# Reading an antibody interface with archaeal Gar1

The starting design is an antibody Fv set against the strands and loops of Gar1, an H/ACA RNA-protein complex protein from a Methanomicrobia archaeon. All structures and outcomes here are computed predictions, with no experiment behind them.

Target: MATKGKRLGTVLHVLNDQVIVRSGKLNIKRVLNATVVTAEKQQIGTVYDVFGPVGHPYVSIKVFASVKREELPQMTVFLR

Starting design: VH: QVHLQQSGAELMKPGASVKISCKATGYIFLEYSIEWVKQRPGHGLEWLGEIVPVYGETHYNEKFKGKATFTTDTSSNTAYMQLSSLTSEDSAVYYCSRSSQARGMDYWGQGTSVTVSS VL: DIVMTQATPSIPVTPGESVSISCRSNKSLSDSNAPEYRYWFLQRPGQSPRLLIFRGSNRASGVPDRFSGSGSGTAFTLRISRVEAADVGIYFCLQRSDYPSTFGAGTKLELK

The two are predicted to dock like this:
Amino acid sequence: MATKGKRLGTVLHVLNDQVIVRSGKLNIKRVLNATVVTAEKQQIGTVYDVFGPVGHPYVSIKVFASVKREELPQMTVFLR
Amino acid sequence: QVHLQQSGAELMKPGASVKISCKATGYIFLEYSIEWVKQRPGHGLEWLGEIVPVYGETHYNEKFKGKATFTTDTSSNTAYMQLSSLTSEDSAVYYCSRSSQARGMDYWGQGTSVTVSS
Amino acid sequence: DIVMTQATPSIPVTPGESVSISCRSNKSLSDSNAPEYRYWFLQRPGQSPRLLIFRGSNRASGVPDRFSGSGSGTAFTLRISRVEAADVGIYFCLQRSDYPSTFGAGTKLELK
Repeated sequence: MATKGKRLGTVLHVLNDQVIVRSGKLNIKRVLNATVVTAEKQQIGTVYDVFGPVGHPYVSIKVFASVKREELPQMTVFLR
Repeated sequence: QVHLQQSGAELMKPGASVKISCKATGYIFLEYSIEWVKQRPGHGLEWLGEIVPVYGETHYNEKFKGKATFTTDTSSNTAYMQLSSLTSEDSAVYYCSRSSQARGMDYWGQGTSVTVSS
Repeated sequence: DIVMTQATPSIPVTPGESVSISCRSNKSLSDSNAPEYRYWFLQRPGQSPRLLIFRGSNRASGVPDRFSGSGSGTAFTLRISRVEAADVGIYFCLQRSDYPSTFGAGTKLELK
């Protein structure tokens, strides 16, 4: 879907300065470098890469330094 | 510097099993998939499947399901592929490759030759 | 399975020529909900495959701009302008849209 505010998925893991989100099928061209937000519209980072299977990929998000990334697991996040 | 180092050549008898390793360095192992590819003369390149190391999730080419088994050891950043019940059709060079959707299969191991005696 | 066909098994070239290598899928890879999952690799003699083009037209790191990928639907092309001796080897196309990912049989580029 090309519209902003689309659900990206649930944060599963923290890896260094990144978090991993399991997602559904994505348009890679549109999601790379996109800003990721919480349900409350707090900006948390940008999409760094996508890996794993096309139908349910994993998305790595480079988290902004101001964000407490250890609080993100289990949260649902969205593309702005 | 990204590098994938595979284990050495194997000379095997029919019916045996072999386990090939692929040690990754120079990147965050848990952020990428590892894909496995078979190459035989006359059959080109065949995709065997992938493993997602962060969760151990595997997806096999149905043609090789039961033949190949993928595992990882995330503490040593190493992927493994086991081939069971070897036949002469399993004689090939096997590659591991790192992959993502943004960058494709951008780094490959040097290959591991498996030769199954007739 | 999606079948990737490289109809031309070998192309003889003279350095400095431009060449095109074709690949065709038996199913369209450019539907409205999927990114383009078309890839090109070069395998030089005695070496592992090397990624040249990913997601249709993007050049991998270190790949010169004389390599370009294009195509839509079922027909895909790798163009190499001003071929050099180092470009000899076998070129494979790959789709990663559907499981299993599948390669073409390869097109060998060789010097006349």

Binder residues carry H: for the heavy chain or L: for the light chain, and unprefixed residues belong to the target. Numbering is sequential along each chain.

The heavy chain supplies most of the contact. CDR-H1 meets Leu15, Gln18 and Gly52, CDR-H2 covers the aromatic rings of Phe51 and Tyr58, and CDR-H3 runs along the strand bearing Asp49 and Val50. The light chain sits beside the helical residue Ile28.

## The His56 loop and the Asp49 strand

The first mutant pairs H:Glu57Leu with L:Pro35Ile. The CDR-H2 glutamate hydrogen-bonds to His56 and Tyr58, while the CDR-L1 proline rests against Asn27 and Ile28. Relative to the running best, here the starting design, the pair makes the predicted interaction weaker. The leucine leans on Tyr58 without the hydrogen bonds, and the isoleucine finds no lasting contact. Either loss could be responsible.

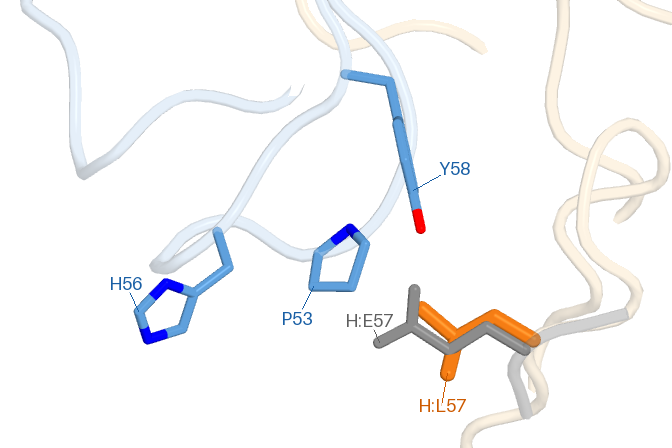
H:Glu57Leu beside Pro53, His56 and Tyr58, with the old side chain gray, the new one orange and target residues blue. Here and below, any dashes link polar atoms that lie close in one sampled model; a bond that most other predictions lack is treated as absent in the text.

H:Ser100Leu replaces a CDR-H3 serine that hydrogen-bonds to Asp49. Swap it in and the design ends up a weaker binder in the model. Leucine lies against Tyr48, Asp49 and Phe51, and H:Glu31 gains contacts but approaches the like-charged Asp17. The added packing probably fails to repay covering a carboxylate while removing its polar partner.

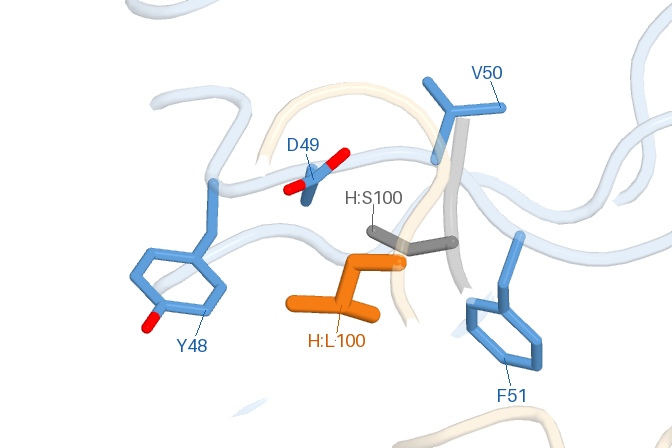
H:Ser100Leu with target Tyr48, Asp49, Val50 and Phe51.

H:Ser100Ile puts a beta-branched side chain in place of the same partner of Asp49. As a result, predicted affinity is lost. Isoleucine touches Asp49 without a hydrogen bond, and the bond from the H:Ala102 backbone to that aspartate also disappears. Both substitutions suggest that this spot suits a small polar residue.

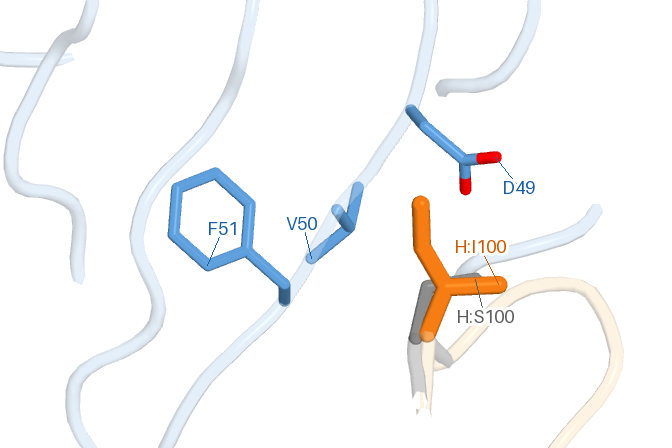
H:Ser100Ile with target Asp49, Val50 and Phe51.

## Around Phe51 and Tyr58

H:Val52Asn comes with H:Gln101Leu. The CDR-H2 valine sits on Phe51 and Tyr58. The CDR-H3 glutamine touches Ile28 and Val50, pairs backbone to backbone with Val50, and hydrogen-bonds to the Gly52 backbone. Relative to the running best, these mutations make the predicted interaction far weaker. The binder cannot be placed reliably, so there are no new contacts to read. Putting an amide on an aromatic patch and removing one beside the target's backbone could each be costly.

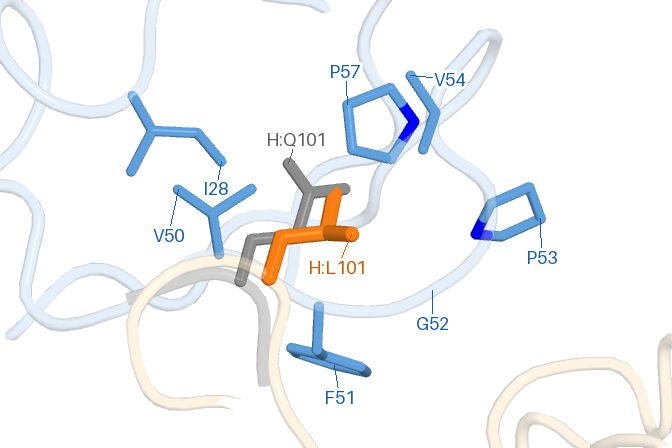
H:Gln101Leu with nearby target residues, including Ile28, Val50 and Gly52.

H:Glu57Pro removes the side chain bonded to His56 and Tyr58, this time with no accompanying mutation. With proline swapped in, the design is expected to bind more weakly. Proline makes no stable contact, although H:Glu50 now meets Gly52. Lost contact and proline's restricted backbone may both contribute.

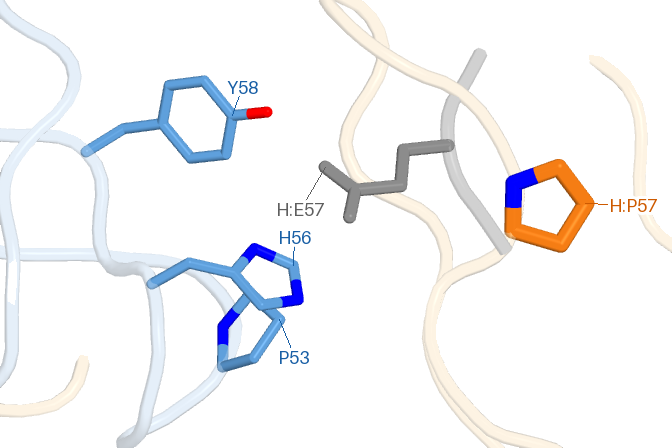
H:Glu57Pro with target Pro53, His56 and Tyr58.

H:Glu57Val exchanges that same hydrogen-bonding glutamate for a small hydrophobe. Predicted affinity is neither appreciably gained nor lost, and the glutamate stays. Valine only grazes Pro53 and Tyr58, and H:Gln101 loses its bond to Gly52. Meanwhile H:Glu50 reaches Gly52, H:Tyr55 reaches Ile20 and H:Arg103 hydrogen-bonds to Tyr48. These gains may compensate, so the glutamate's bonds do not appear indispensable.

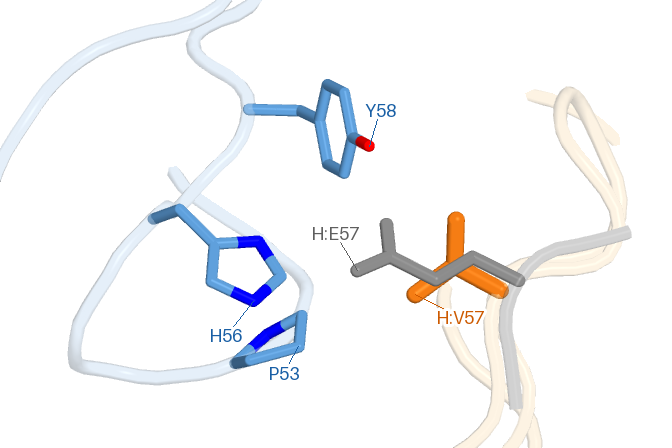
H:Glu57Val with target Pro53, His56 and Tyr58.

H:Val52Phe enlarges the residue on Phe51 and Tyr58, while L:Tyr37Leu replaces a CDR-L1 tyrosine that brushes Ile28 and Val54. Against the running best, the pair makes the modelled interaction far weaker. No trustworthy arrangement of the complex emerges. A phenyl ring may crowd the space that valine fills, but the light-chain mutation could also matter.

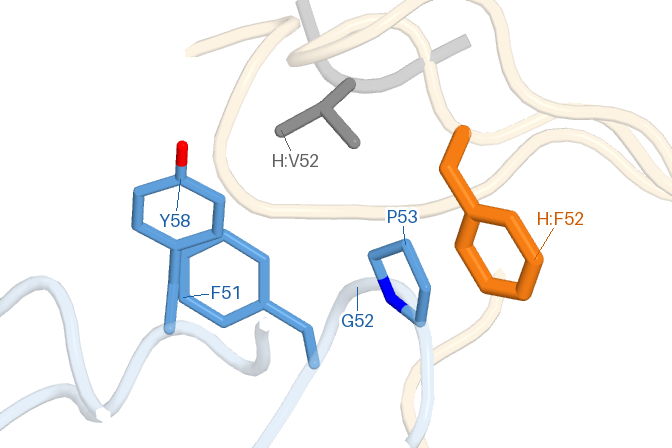
H:Val52Phe with target Phe51, Gly52, Pro53 and Tyr58.

H:Val52Phe next appears with H:Ser100Arg, altering both the aromatic contact and the serine bonded to Asp49. Swap these in and the design ends up a far weaker predicted binder, again without a dependable placement. Arginine could in principle pair with aspartate, but it needs much more room than serine. Every mutant at H:Val52 fares badly, yet none changes that position alone.

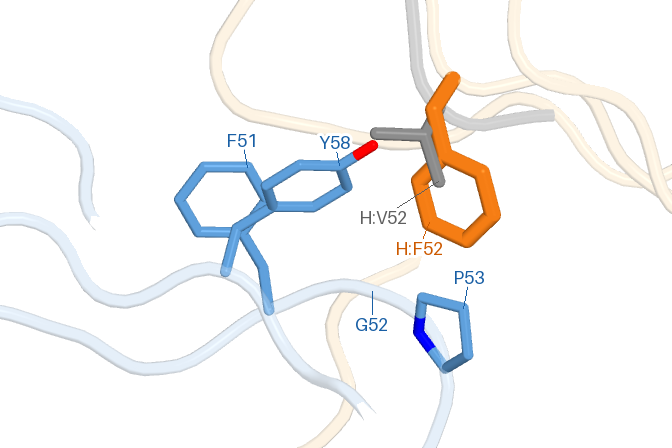
H:Val52Phe, from the mutant that also carries H:Ser100Arg, with target Phe51, Gly52, Pro53 and Tyr58.

H:Tyr55Thr shortens a CDR-H2 residue that lies against Leu12 and Tyr58 and hydrogen-bonds to His13. The result is a large gain in predicted affinity, and this mutant becomes the running best. Threonine keeps only the Tyr58 contact. Elsewhere, H:Glu31 settles against Gln18, H:Glu57 settles against His56 and H:Arg103 bonds to Tyr48, while H:Gln101 loses its Gly52 bond. The smaller side chain may let the loops seat better, though the contacts alone do not explain so large a gain.

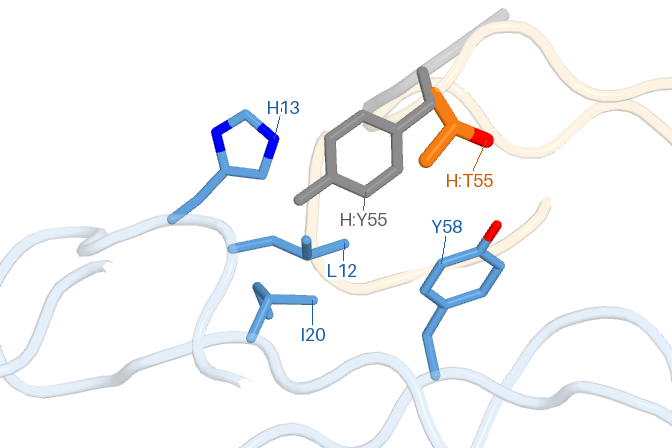
H:Tyr55Thr with target Leu12, His13, Ile20 and Tyr58.

On this new background, H:Glu57Ile replaces a glutamate that touches Pro53 and His56 and bonds to His56 and Tyr58. Relative to the running best, it makes the computed interaction weaker. Isoleucine merely skims His56 and Tyr58. H:Glu50 gains contact with Gly52 and Pro53, and H:Thr55 bonds to Tyr58, but these adjustments apparently compensate less well than those seen with valine on the earlier background.

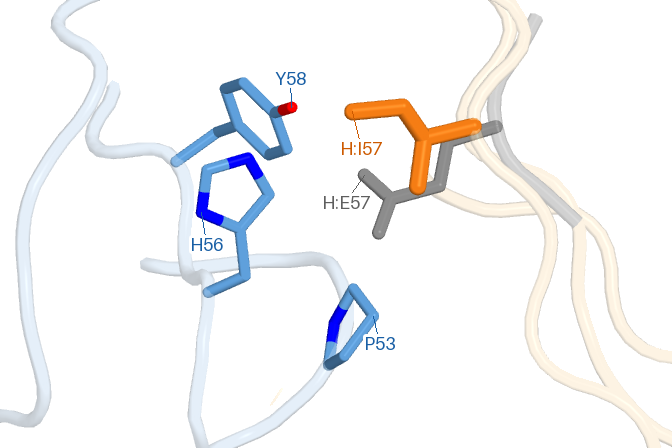
H:Glu57Ile with target Pro53, His56 and Tyr58.

## CDR-H1 and the light-chain edge

H:Glu31Ser comes with L:Asn33Gly. The CDR-H1 glutamate rests on Gln18 and hydrogen-bonds to it, while the CDR-L1 asparagine just reaches Asn27. Swap in both and the design ends up a stronger predicted binder, so both are carried forward with H:Tyr55Thr. Serine sits lightly among Leu15, Gln18, Ile20, Phe51 and Ser60, and glycine has no persistent contact. H:Ile28 now meets Gln18, and H:Gln101 regains its Gly52 bond. Removing a charge from a partly hydrophobic patch may help, as may a more flexible CDR-L1, but the effects cannot be separated.

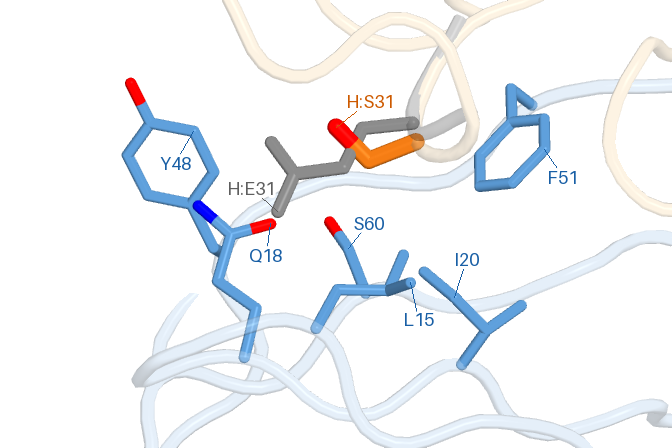
H:Glu31Ser with target Leu15, Gln18, Ile20, Tyr48, Phe51 and Ser60.

H:Ser33His changes a CDR-H1 serine bonded to the Gly52 backbone, and L:Glu36Trp changes a CDR-L1 glutamate that lies along Lys29 in a salt bridge. As a result, predicted affinity is lost. Histidine keeps the bond and presses on Phe51 and Gly52, while tryptophan touches Lys29 without balancing its charge. The H:Ala102 backbone also releases Asp49. These polar losses plausibly outweigh the added packing, though neither mutation can be singled out.

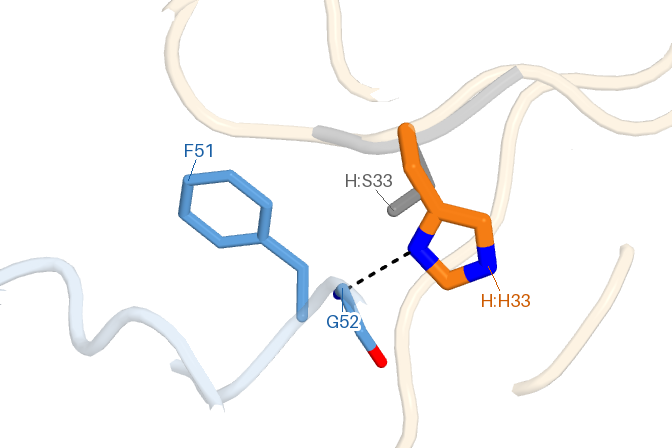
H:Ser33His with target Phe51 and Gly52.

H:Ser31Val enlarges the serine in loose contact with the patch around Ile20, while L:Arg55Val replaces a CDR-L2 arginine that now only brushes Leu32. Relative to the running best, they make the predicted interaction weaker. H:Val31 nestles against Ile20 and Ser60, and L:Val55 holds no contact. Despite some new contacts nearby, H:Ala102 again loses its backbone bond to Asp49, which may signal an unfavorable shift of CDR-H3.

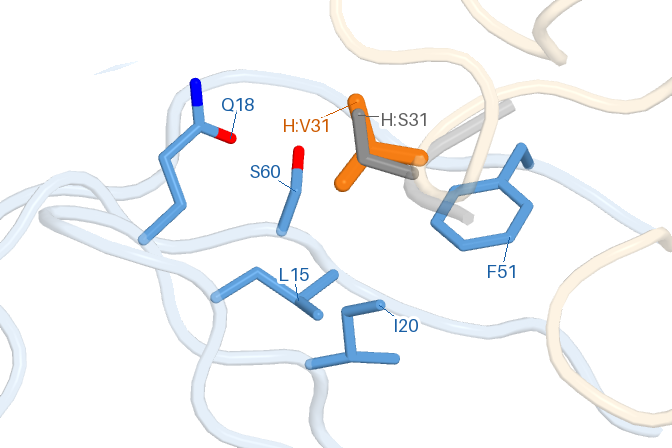
H:Ser31Val with target Leu15, Gln18, Ile20, Phe51 and Ser60.

## CDR-L3 and CDR-H3

L:Tyr99Asn replaces a CDR-L3 ring in glancing contact with Gly52, Pro53 and Val54. Swap it in and the design is predicted to bind much like the running best, so it is not kept. Asparagine makes no sustained contact, while H:Glu57 gains packing with Tyr58 and H:Gln101 with Val54. The ring probably contributes little here.

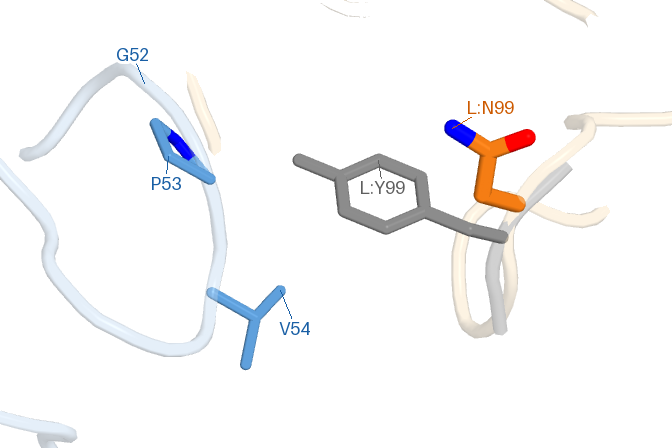
L:Tyr99Asn with target Gly52, Pro53 and Val54.

H:Arg103Asn changes the CDR-H3 arginine that forms a salt bridge with Asp49. Computed affinity is essentially neither gained nor lost, and arginine stays. Asparagine hydrogen-bonds to Asp49, while H:Gln101 loses its Gly52 bond. A neutral polar partner seems sufficient at this position.

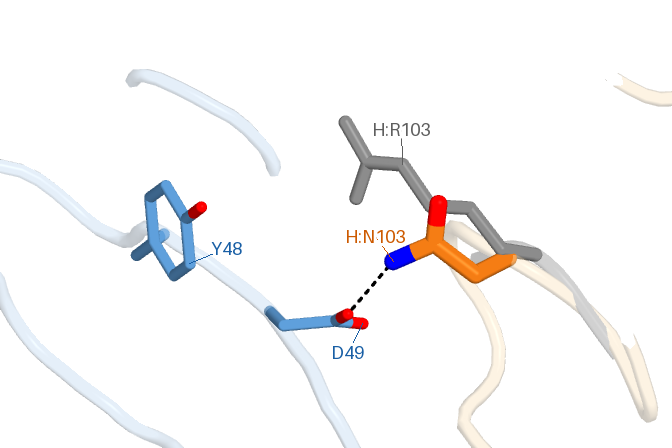
H:Arg103Asn with target Tyr48 and Asp49.

## The whole interface

The overall best design carries H:Glu31Ser, H:Tyr55Thr and L:Asn33Gly. It is predicted to bind far better than the start, and its interface is modelled with confidence.

Final design: VH: QVHLQQSGAELMKPGASVKISCKATGYIFLSYSIEWVKQRPGHGLEWLGEIVPVTGETHYNEKFKGKATFTTDTSSNTAYMQLSSLTSEDSAVYYCSRSSQARGMDYWGQGTSVTVSS VL: DIVMTQATPSIPVTPGESVSISCRSNKSLSDSGAPEYRYWFLQRPGQSPRLLIFRGSNRASGVPDRFSGSGSGTAFTLRISRVEAADVGIYFCLQRSDYPSTFGAGTKLELK

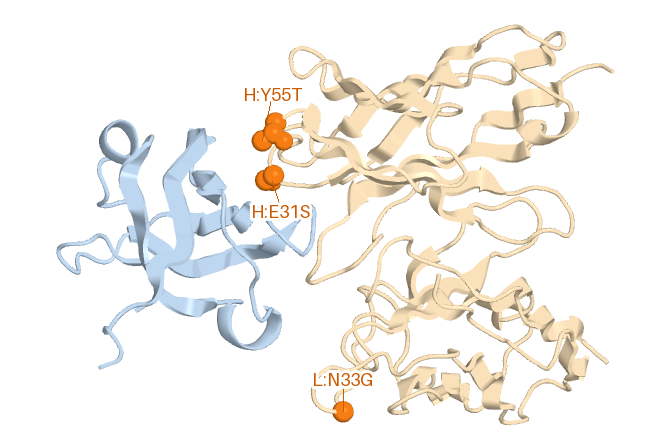
The final complex, with the target pale blue, the binder pale orange and side chains that differ from the start as orange spheres.

The predictions favor a binder that offers polar partners to Asp49 and the target backbone just beyond it. H:Ser100 and the H:Ala102 backbone bond to Asp49, joined by arginine or asparagine at H:103, while H:Gln101 and H:Ser33 engage the backbone around Val50 and Gly52. Over Phe51 and Tyr58 they favor compact side chains, namely H:Val52, H:Val54 and H:Thr55, with threonine giving the one gain traced to a single mutation.

Toward the edges, they favor serine at H:31 together with glycine at L:33, and keeping L:Glu36 opposite Lys29. Glutamate at H:57 suits His56 and Tyr58, although valine is tolerated in the starting design. They disfavor bulky hydrophobes at H:100 and proline or isoleucine at H:57. Changes at H:Val52 or H:Gln101 also call for caution, though that evidence comes only from paired mutations.